Client: What can you tell me about how this antibody Fv sits on YajC, a preprotein translocase subunit from Nitrosomonadales?

Target: MVLAAWLIVAILKRYRAHTDGSPPVEKSGNMVRCAVCGVHTPESEAVISGGQHYCCEAHFLQRKKE

Starting design: VH: QVQLQESGPGLVKPSETLSLTCTVSGGSVRSPLSDNGWIRQPPGKGLEWIGSIDSDGDTDYNPSLKSRVTISVDTSKNQFSLKMNSMTAADTAVYYCARTGPKRIETIGAIILDALAYWGQGTLVTVSS VL: QSALTQPPSVSGAPGQRVAISCTGSSANSGAGLLVHWYQQLPRTAPKLLIYGNSYRPSGVPDRFSGSQSGTSASLVITGLQPEDEADYFCQSLDSSSDLYVFGTGTKVTVL

Computed backbone of the complex, before any changes:
């Protein structure tokens, strides 16, 4: 029972290593603040317009609707 | 990919209205990540932003021109248009349509939205009697 | 009211370095100036040359580079070529008004 459980764990660990997406190797880890909601988001996910950062397309589109 | 083409008259009489159309091909005239706009350039001079229209139909005009400018979209023809009233000789210029496009920064992953990635070839509009 | 000021002209011999400044009249709070650059060859439409202060679109030679500090941005051309003779414009978006603003333009002359 112990060996079977350990083997299952080892198989799942190997499977996760193969199915993990390619991590962004050289992408920035910097955080930026959304101009609409104030939430900090990874720079790699940010949308930039007019020198402002937005965490998503929806907040970018909302920038004019105050 | 996306291409822009201006069309309209090259000659306009003083006090009359300029009407120009920009036909969009290779993409939709309405895109959430793009503004469409008009720029003009008098001969031998710099670029002047006229105005823009976003995917929701919201417009922003150059304050010096706003009283006589209208920008609109016709989605059925995949076009956006410029109407400028009360033309004078000072309005003689090459008129460009242009569009911002998403530009990814490959090294960091962020997307820039306010660079004018697409330009028409320009059309000369002369205001003369 | 935002304006982007450029020198009217710069010149250089082939192989030399030229720099074009683009200076804003007011700074964004905390963010700095975000500028794009366009090359306009004689009798042609402008073409995007540099975006996001310093990034080159595909097809733009690496002798073109851009940078930004404070309320000012710079376009540098190294190894100047005869085909680089053109007008150059910077551009930003004023986020408070959603107005696109062009620089005054710089004519580059190759001697």
């Amino acid at each position: 029972m112990v060996l079977a459980a350990w083997l299952i764990v080892a198989i799942l660990k190997r499977y996760r290593a193969h199915t993990d997406g390619s991590p962004p190797v050289e992408k920035s880890g910097n955080m930026v603040r959304c101009a609409v909601c104030g939430v900090h988001t990874p720079e790699s996910e940010a949308v930039i317009s007019g020198g402002q950062h937005y965490c998503c397309e929806a907040h970018f589109l909302q920038r004019k609707k105050e | 990919q996306v291409q822009l083409q201006e069309s309209g008259p090259g000659l306009v009489k003083p006090s009359e209205t300029l009407s120009l159309t920009c036909t969009v091909s290779g993409g939709s005239v309405r895109s959430p990540l793009s503004d469409n706009g008009w720029i003009r350039q008098p001969p031998g001079k710099g670029l002047e932003w006229i105005g823009s229209i976003d995917s929701d139909g919201d417009t922003d005009y150059n304050p010096s021109l706003k009283s006589r400018v209208t920008i609109s979209v016709d989605t059925s023809k995949n076009q956006f248009s410029l109407k400028m009233n009360s033309m004078t000789a000072a309005d003689t210029a090459v008129y460009y349509c242009a569009r911002t496009g998403p530009k990814r920064i490959e090294t960091i992953g962020a997307i820039i939205l306010d660079a004018l990635a697409y330009w028409g070839q320009g059309t000369l509009v002369t205001v003369s009697s | 009211q935002s304006a982007l000021t450029q020198p009217p002209s710069v010149s250089g011999a082939p192989g030399q370095r030229v720099a074009i400044s683009c200076t804003g009249s007011s700074a964004n709070s905390g963010a700095g100036l975000l500028v794009h650059w366009y090359q306009q060859l004689p009798r042609t439409a402008p073409k995007l040359l540099i975006y996001g202060n310093s990034y080159r679109p595909s097809g733009v030679p690496d002798r073109f580079s851009g940078s930004q500090s404070g309320t000012s941005a710079s376009l540098v051309i190294t190894g100047l070529q005869p085909e680089d003779e053109a007008d150059y414009f910077c551009q930003s978006l004023d986020s408070s008004s959603d107005l696109y603003v062009f620089g005054t333009g710089t004519k580059v002359t190759v001697l």

Consultant: It has no reliably placed binding pose. Every structure and outcome here is computed, not measured. Numbering runs sequentially along each chain; H: and L: mark the antibody's heavy and light chains, and unprefixed residues are the target's.

Client: What do H:D60Y and L:D98N do?

Consultant: They are predicted to improve binding, making this variant the incumbent. A pose emerges, with H:Tyr60 in CDR-H2 grazing Lys64 and L:Asn98 in CDR-L3 grazing Arg63. Such faint contacts hardly explain the gain.

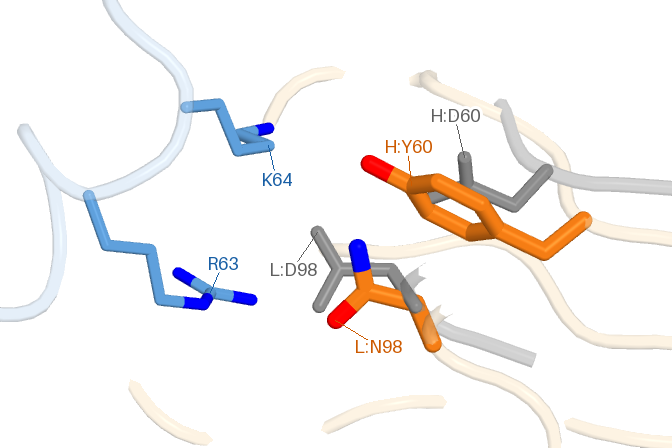
H:D60Y and L:D98N near Arg63 and Lys64, with old side chains gray, new ones orange and target residues blue. In every panel, a dashed line is a polar contact in that particular model; some don't hold up in repeat predictions, and the text doesn't count them.

Client: And H:Y60T with H:D114N?

Consultant: That is a poorer predicted binder, with an uncertain pose. Threonine shortens the side chain that reached Lys64. Asparagine removes the charge from CDR-H3's H:Asp114, which rests against Ser49 and hydrogen-bonds to the Gly50 backbone. Either could matter.

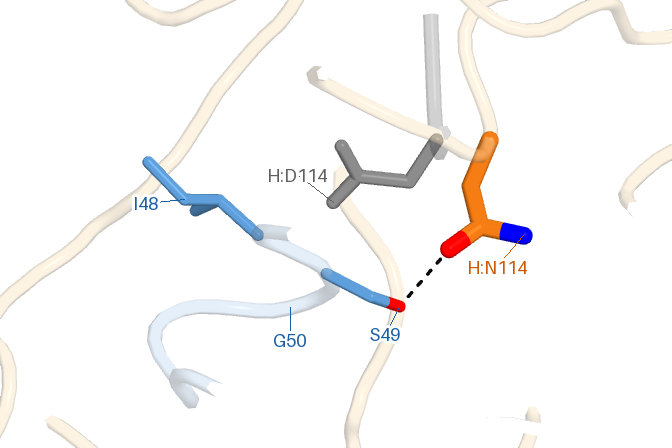
H:D114N beside Ile48, Ser49 and Gly50.

Client: How about H:D35E, H:K103L and L:L33A?

Consultant: The trio is predicted to be beneficial and becomes the incumbent. In CDR-H1, H:Glu35 forms a salt bridge with Arg63 that the shorter aspartate lacked. L:Ala33 newly brushes Gly50 and Gly51, while H:103 stays clear of the target. The pose also shifts: H:Leu33 leaves Phe60 and makes a backbone hydrogen bond to Glu57, H:Asp54 and H:Asp56 meet Leu61, and H:Ile112 loosens from Ile48. No single swap can take the credit.

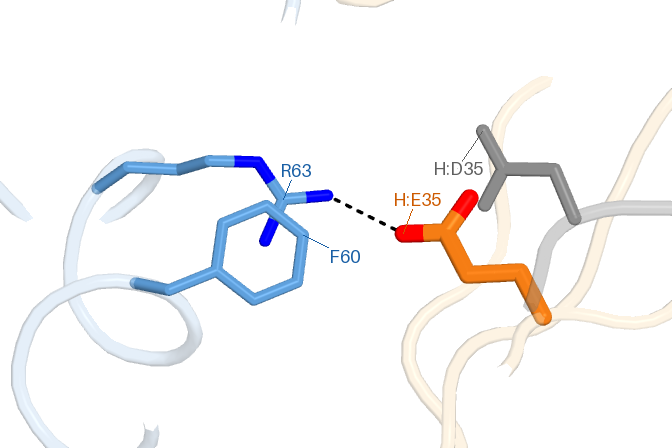
H:D35E with Phe60 and Arg63.

Client: What happens with H:L33G and H:G109T?

Consultant: They are predicted to impair binding severely, and no clear pose remains. Glycine removes the leucine's packing against Glu57 and may loosen its backbone bond. Threonine adds bulk where H:Gly109 skims Ser44.

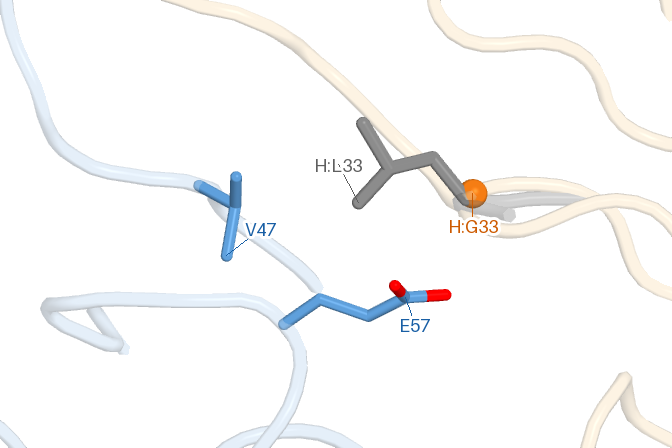
H:L33G near Val47 and Glu57, overlaid on the incumbent's pose.

Client: Suppose we take H:I108L, H:L113G and H:D114Y?

Consultant: You get a much poorer predicted binder, without a dependable pose. H:Leu113 lies against Val47 and Phe60 and pairs its backbone with Ile48, so glycine probably strips out a hydrophobic anchor. However, the H:Ile108 contact with Glu43 and the H:Asp114 bond to Gly50 are also at stake.

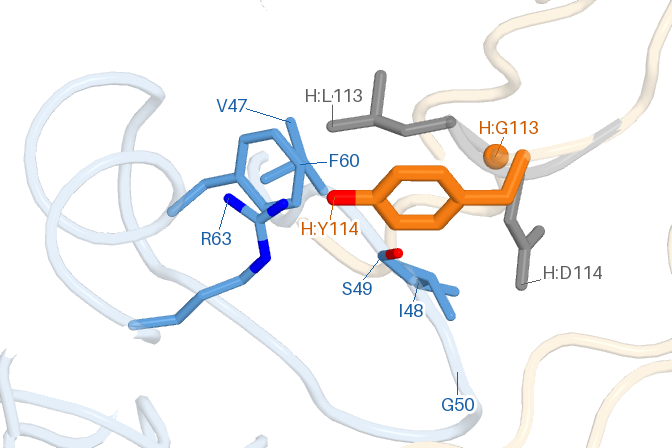
H:L113G and H:D114Y near Val47 to Gly50 and Phe60, overlaid on the incumbent's pose.

Client: What about H:D54N and H:Y60L in CDR-H2?

Consultant: These are predicted to be deleterious. H:Asn54 touches Leu61 as the aspartate did, but H:Leu60 loses the tyrosine's packing on Lys64, and H:Asp56 slips off Leu61. The long aromatic side chain may reach the basic loop more easily.

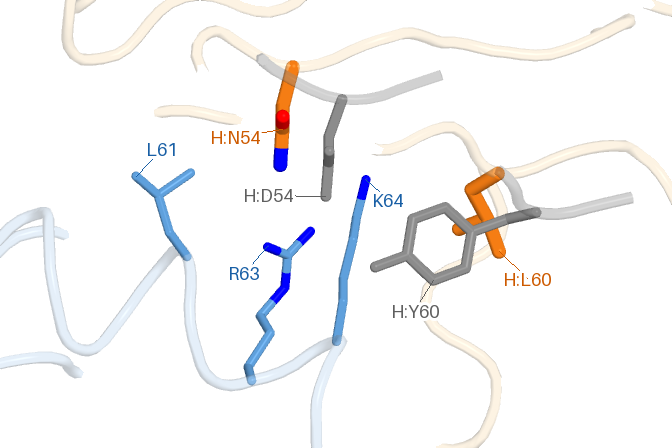
H:D54N and H:Y60L with Leu61, Arg63 and Lys64.

Client: How do H:L33Q and H:L113F fare?

Consultant: The variant is a far poorer predicted binder and cannot be placed reliably. Glutamine makes the contact with Glu57 polar, while phenylalanine may crowd the space leucine fills between Val47 and Phe60.

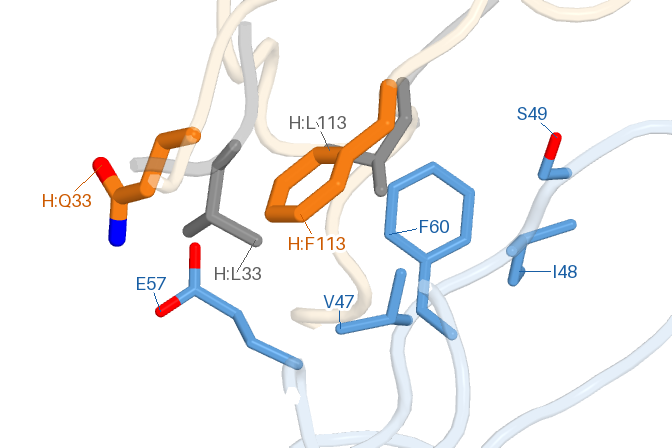
H:L33Q and H:L113F near Val47, Glu57 and Phe60.

Client: And H:G109D, H:I112L and H:D114G?

Consultant: Together they are predicted to impair binding sharply, leaving the pose unresolved. H:109 and H:112 had only glancing contacts, with Ser44 and Ile48. The new aspartate could be repelled by nearby Glu43, and H:Gly114 has no side chain to offer Ser49 or Gly50.

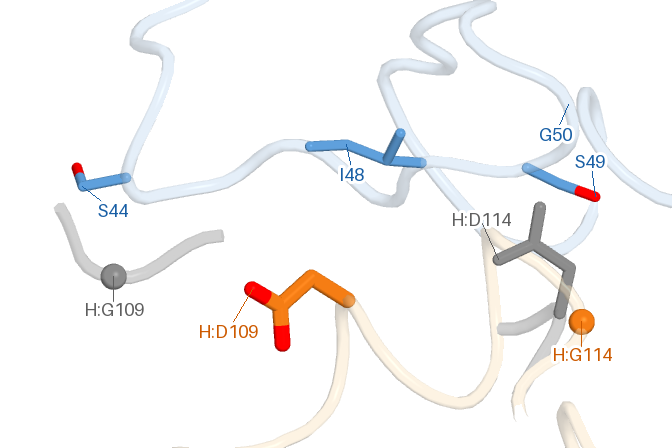
H:G109D and H:D114G near Ser44, Ser49 and Gly50, overlaid on the incumbent's pose.

Client: What comes of H:I111V with H:D114L?

Consultant: That is predicted to be strongly deleterious, and the pose is lost. H:Ile111 bonds to Ala46 and Ile48 through its backbone, which valine could in principle preserve. Suspicion therefore leans toward H:Leu114, whose side chain cannot hydrogen-bond to Gly50.

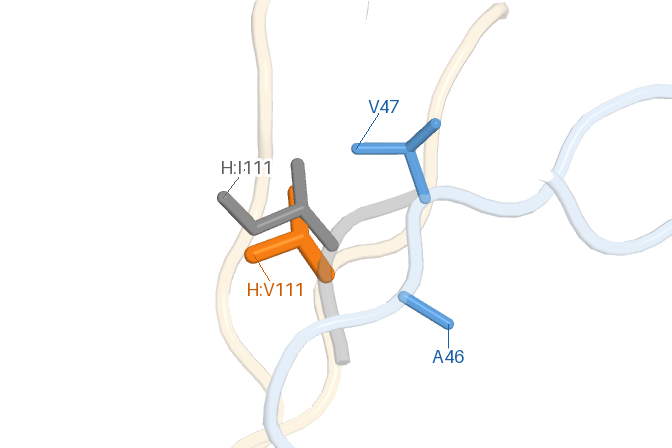
H:I111V beside Ala46 and Val47, overlaid on the incumbent's pose.

Client: What about H:G109A and L:S95N?

Consultant: They make a poorer predicted binder. H:Ala109 presses on Ser44 more firmly than glycine did. L:Asn95 keeps the serine's packing on Gly50, bonds to that residue's backbone and reaches Gln52. These added contacts leave the decline unexplained.

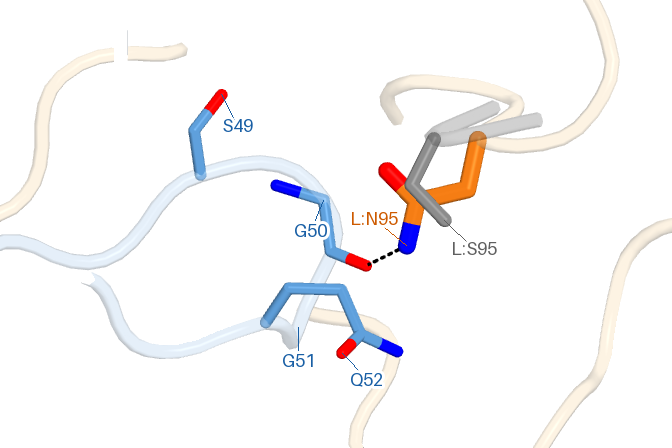
L:S95N near Gly50 and Gln52, with the incumbent overlaid on the new pose.

Client: And H:D54K, H:I108V and H:G109Y?

Consultant: This set is predicted to impair binding greatly, with no trustworthy pose. Lysine reverses the charge beside Leu61, near a basic loop. Valine trims the side chain touching Glu43, and tyrosine puts a large ring by Ser44. Any could contribute.

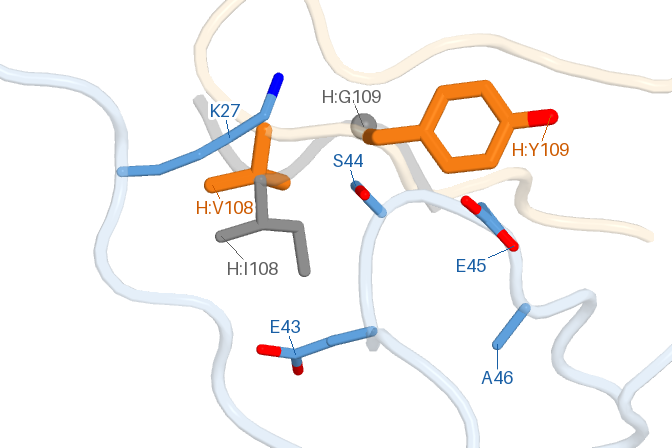
H:I108V and H:G109Y near Glu43 and Ser44, overlaid on the incumbent's pose.

Client: How do H:D58L, H:A110Q and H:I111D turn out?

Consultant: They give a much poorer predicted binder with no settled pose. Leucine removes an acid that grazes Lys64, glutamine enlarges the small side chain against Ile48, and aspartate puts charge where the backbone pairs with Ala46 and Ile48. Aspartate's low strand propensity could weaken that pairing.

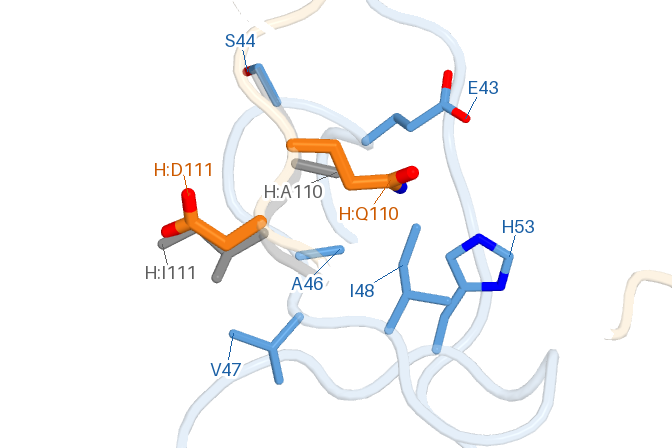
H:A110Q and H:I111D near Ala46, Val47 and Ile48, overlaid on the incumbent's pose.

Client: What do you make of H:I108T, H:L113V and L:S95P?

Consultant: The variant is a better predicted binder and takes over as incumbent. H:Thr108 keeps the Glu43 contact and adds a backbone bond with Ser44. H:Val113 retains the leucine's contacts and adds Ser49, plausibly because a beta-branched residue suits strand pairing. L:Pro95 covers Gln52 as well as Gly50. Elsewhere, H:Leu33 gains Val47 and L:Leu93 leaves Ser49. The swaps' individual shares are unknown.

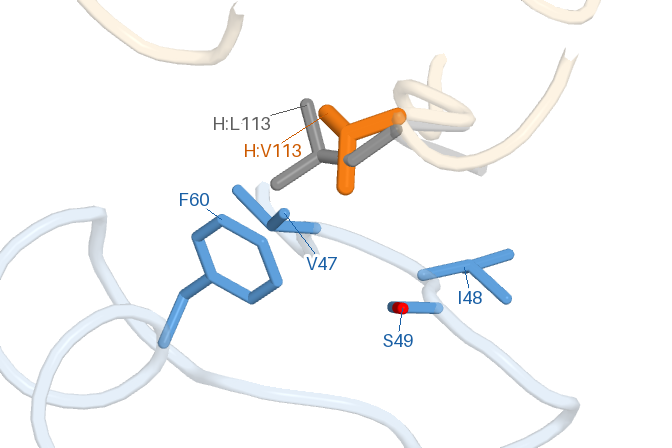
H:L113V with Val47, Ile48, Ser49 and Phe60, the previous incumbent overlaid on the new pose.

Client: And H:I112W with H:D114L?

Consultant: The pair is predicted to be highly deleterious, and the pose becomes indeterminate. Tryptophan may be too large where isoleucine just brushes Ile48, and leucine again forfeits the aspartate's bond to Gly50.

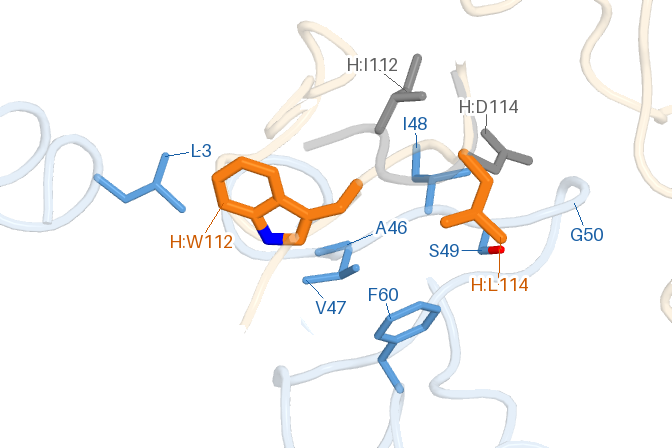
H:I112W and H:D114L near Ile48, Ser49 and Gly50, overlaid on the incumbent's pose.

Client: What follows from H:D56S and L:L34S?

Consultant: They are predicted to improve binding, and both enter the incumbent. H:Ser56 stays against Leu61, while L:Ser34 in CDR-L1 trades the leucine's packing on Ile48 for light touches on Ile48 and Gly51. The gain may arise indirectly, since H:Asp54 now forms a salt bridge with Arg63 and H:Tyr60 hydrogen-bonds to it.

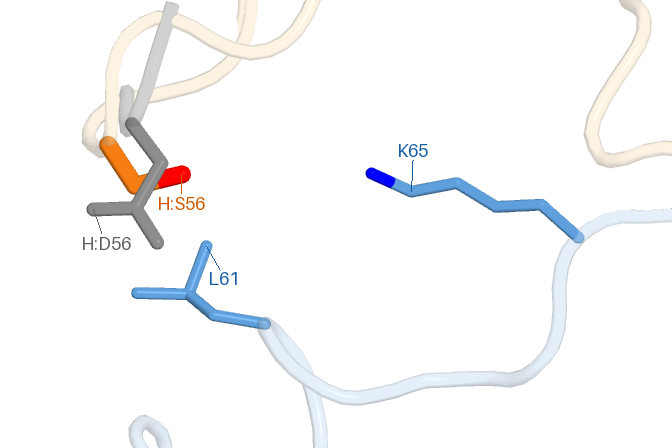
H:D56S with Leu61 and Lys65.

Client: How about H:T108F and L:L93N?

Consultant: That variant is a far poorer predicted binder. H:Phe108 loses the threonine's Glu43 packing and Ser44 backbone bond, merely skimming Ser28 and Ser44. L:Asn93 meets Gly50 as leucine did. H:Ala110 also leaves Glu43, and L:Asn98 loses its bond to the Lys64 backbone. The ring may displace the CDR-H3 tip.

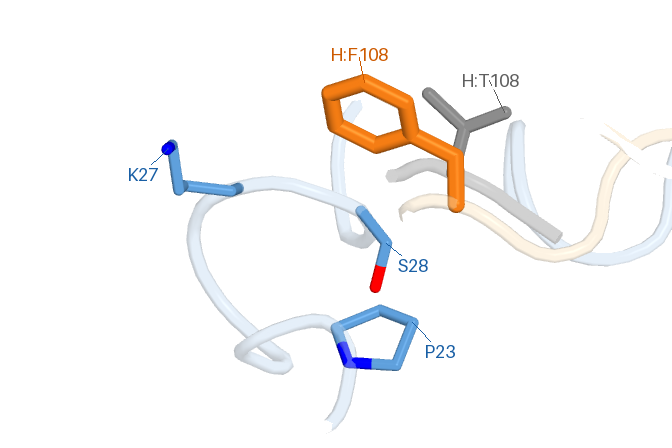
H:T108F near Pro23, Lys27 and Ser28, with the incumbent overlaid on the new pose.

Client: And H:S55F with H:D114Y?

Consultant: They are predicted to impair binding heavily, and no convincing pose survives. Both replace small hydrogen-bonding side chains with rings: H:Ser55 bonds to Glu57, and H:Asp114 to the Gly50 backbone.

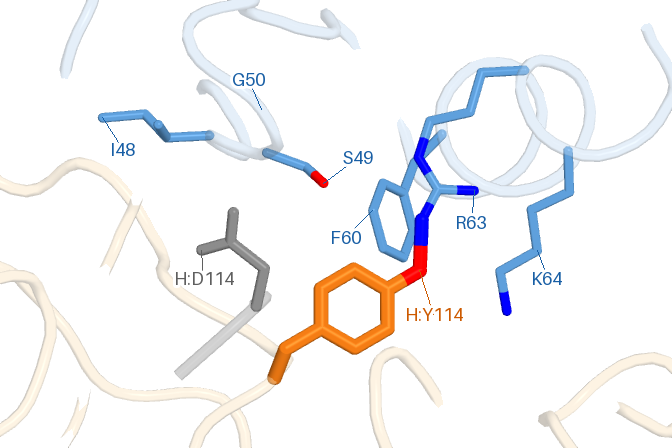
H:D114Y near Ser49, Gly50, Phe60 and Arg63.

Client: Which design comes out best overall?

Consultant: The incumbent carrying H:D35E, H:D56S, H:D60Y, H:K103L, H:I108T, H:L113V, L:L33A, L:L34S, L:S95P and L:D98N. It is a far better predicted binder than the start, though confidence in its interface is only moderate.

Final design: VH: QVQLQESGPGLVKPSETLSLTCTVSGGSVRSPLSENGWIRQPPGKGLEWIGSIDSSGDTYYNPSLKSRVTISVDTSKNQFSLKMNSMTAADTAVYYCARTGPLRIETTGAIIVDALAYWGQGTLVTVSS VL: QSALTQPPSVSGAPGQRVAISCTGSSANSGAGASVHWYQQLPRTAPKLLIYGNSYRPSGVPDRFSGSQSGTSASLVITGLQPEDEADYFCQSLDPSSNLYVFGTGTKVTVL

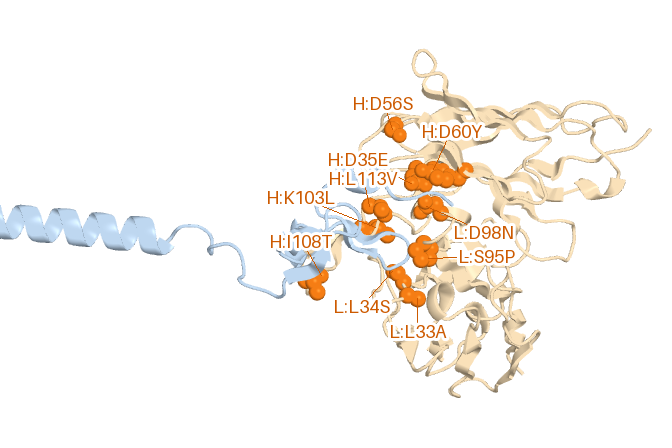
The final complex, with the target pale blue, the binder pale orange and side chains that differ from the start as orange spheres.

Client: So what does this target want from a binder?

Consultant: The predictions favor a CDR-H3 that pairs with the target's Ala46 to Ile48 stretch through the backbones of H:Ile111 and H:Val113. They favor a modest hydrophobic side chain at H:113 against Val47 and Phe60, threonine at H:108, glycine at H:109, alanine at H:110 and aspartate at H:114 for Gly50.

The basic loop appears to want acidic and polar partners: H:Glu35, H:Asp54, H:Tyr60 and L:Asn98 around Arg63, and H:Asp58 at Lys65. H:Leu33 and H:Ser55 hold Glu57, while L:Leu93 and L:Pro95 cover Gly50.

The predictions argue against large rings along this part of CDR-H3, glycine in place of hydrophobic anchors, and giving up H:Asp114, whose replacements all accompanied a lost pose. Since swaps always came in groups, these preferences remain inferences.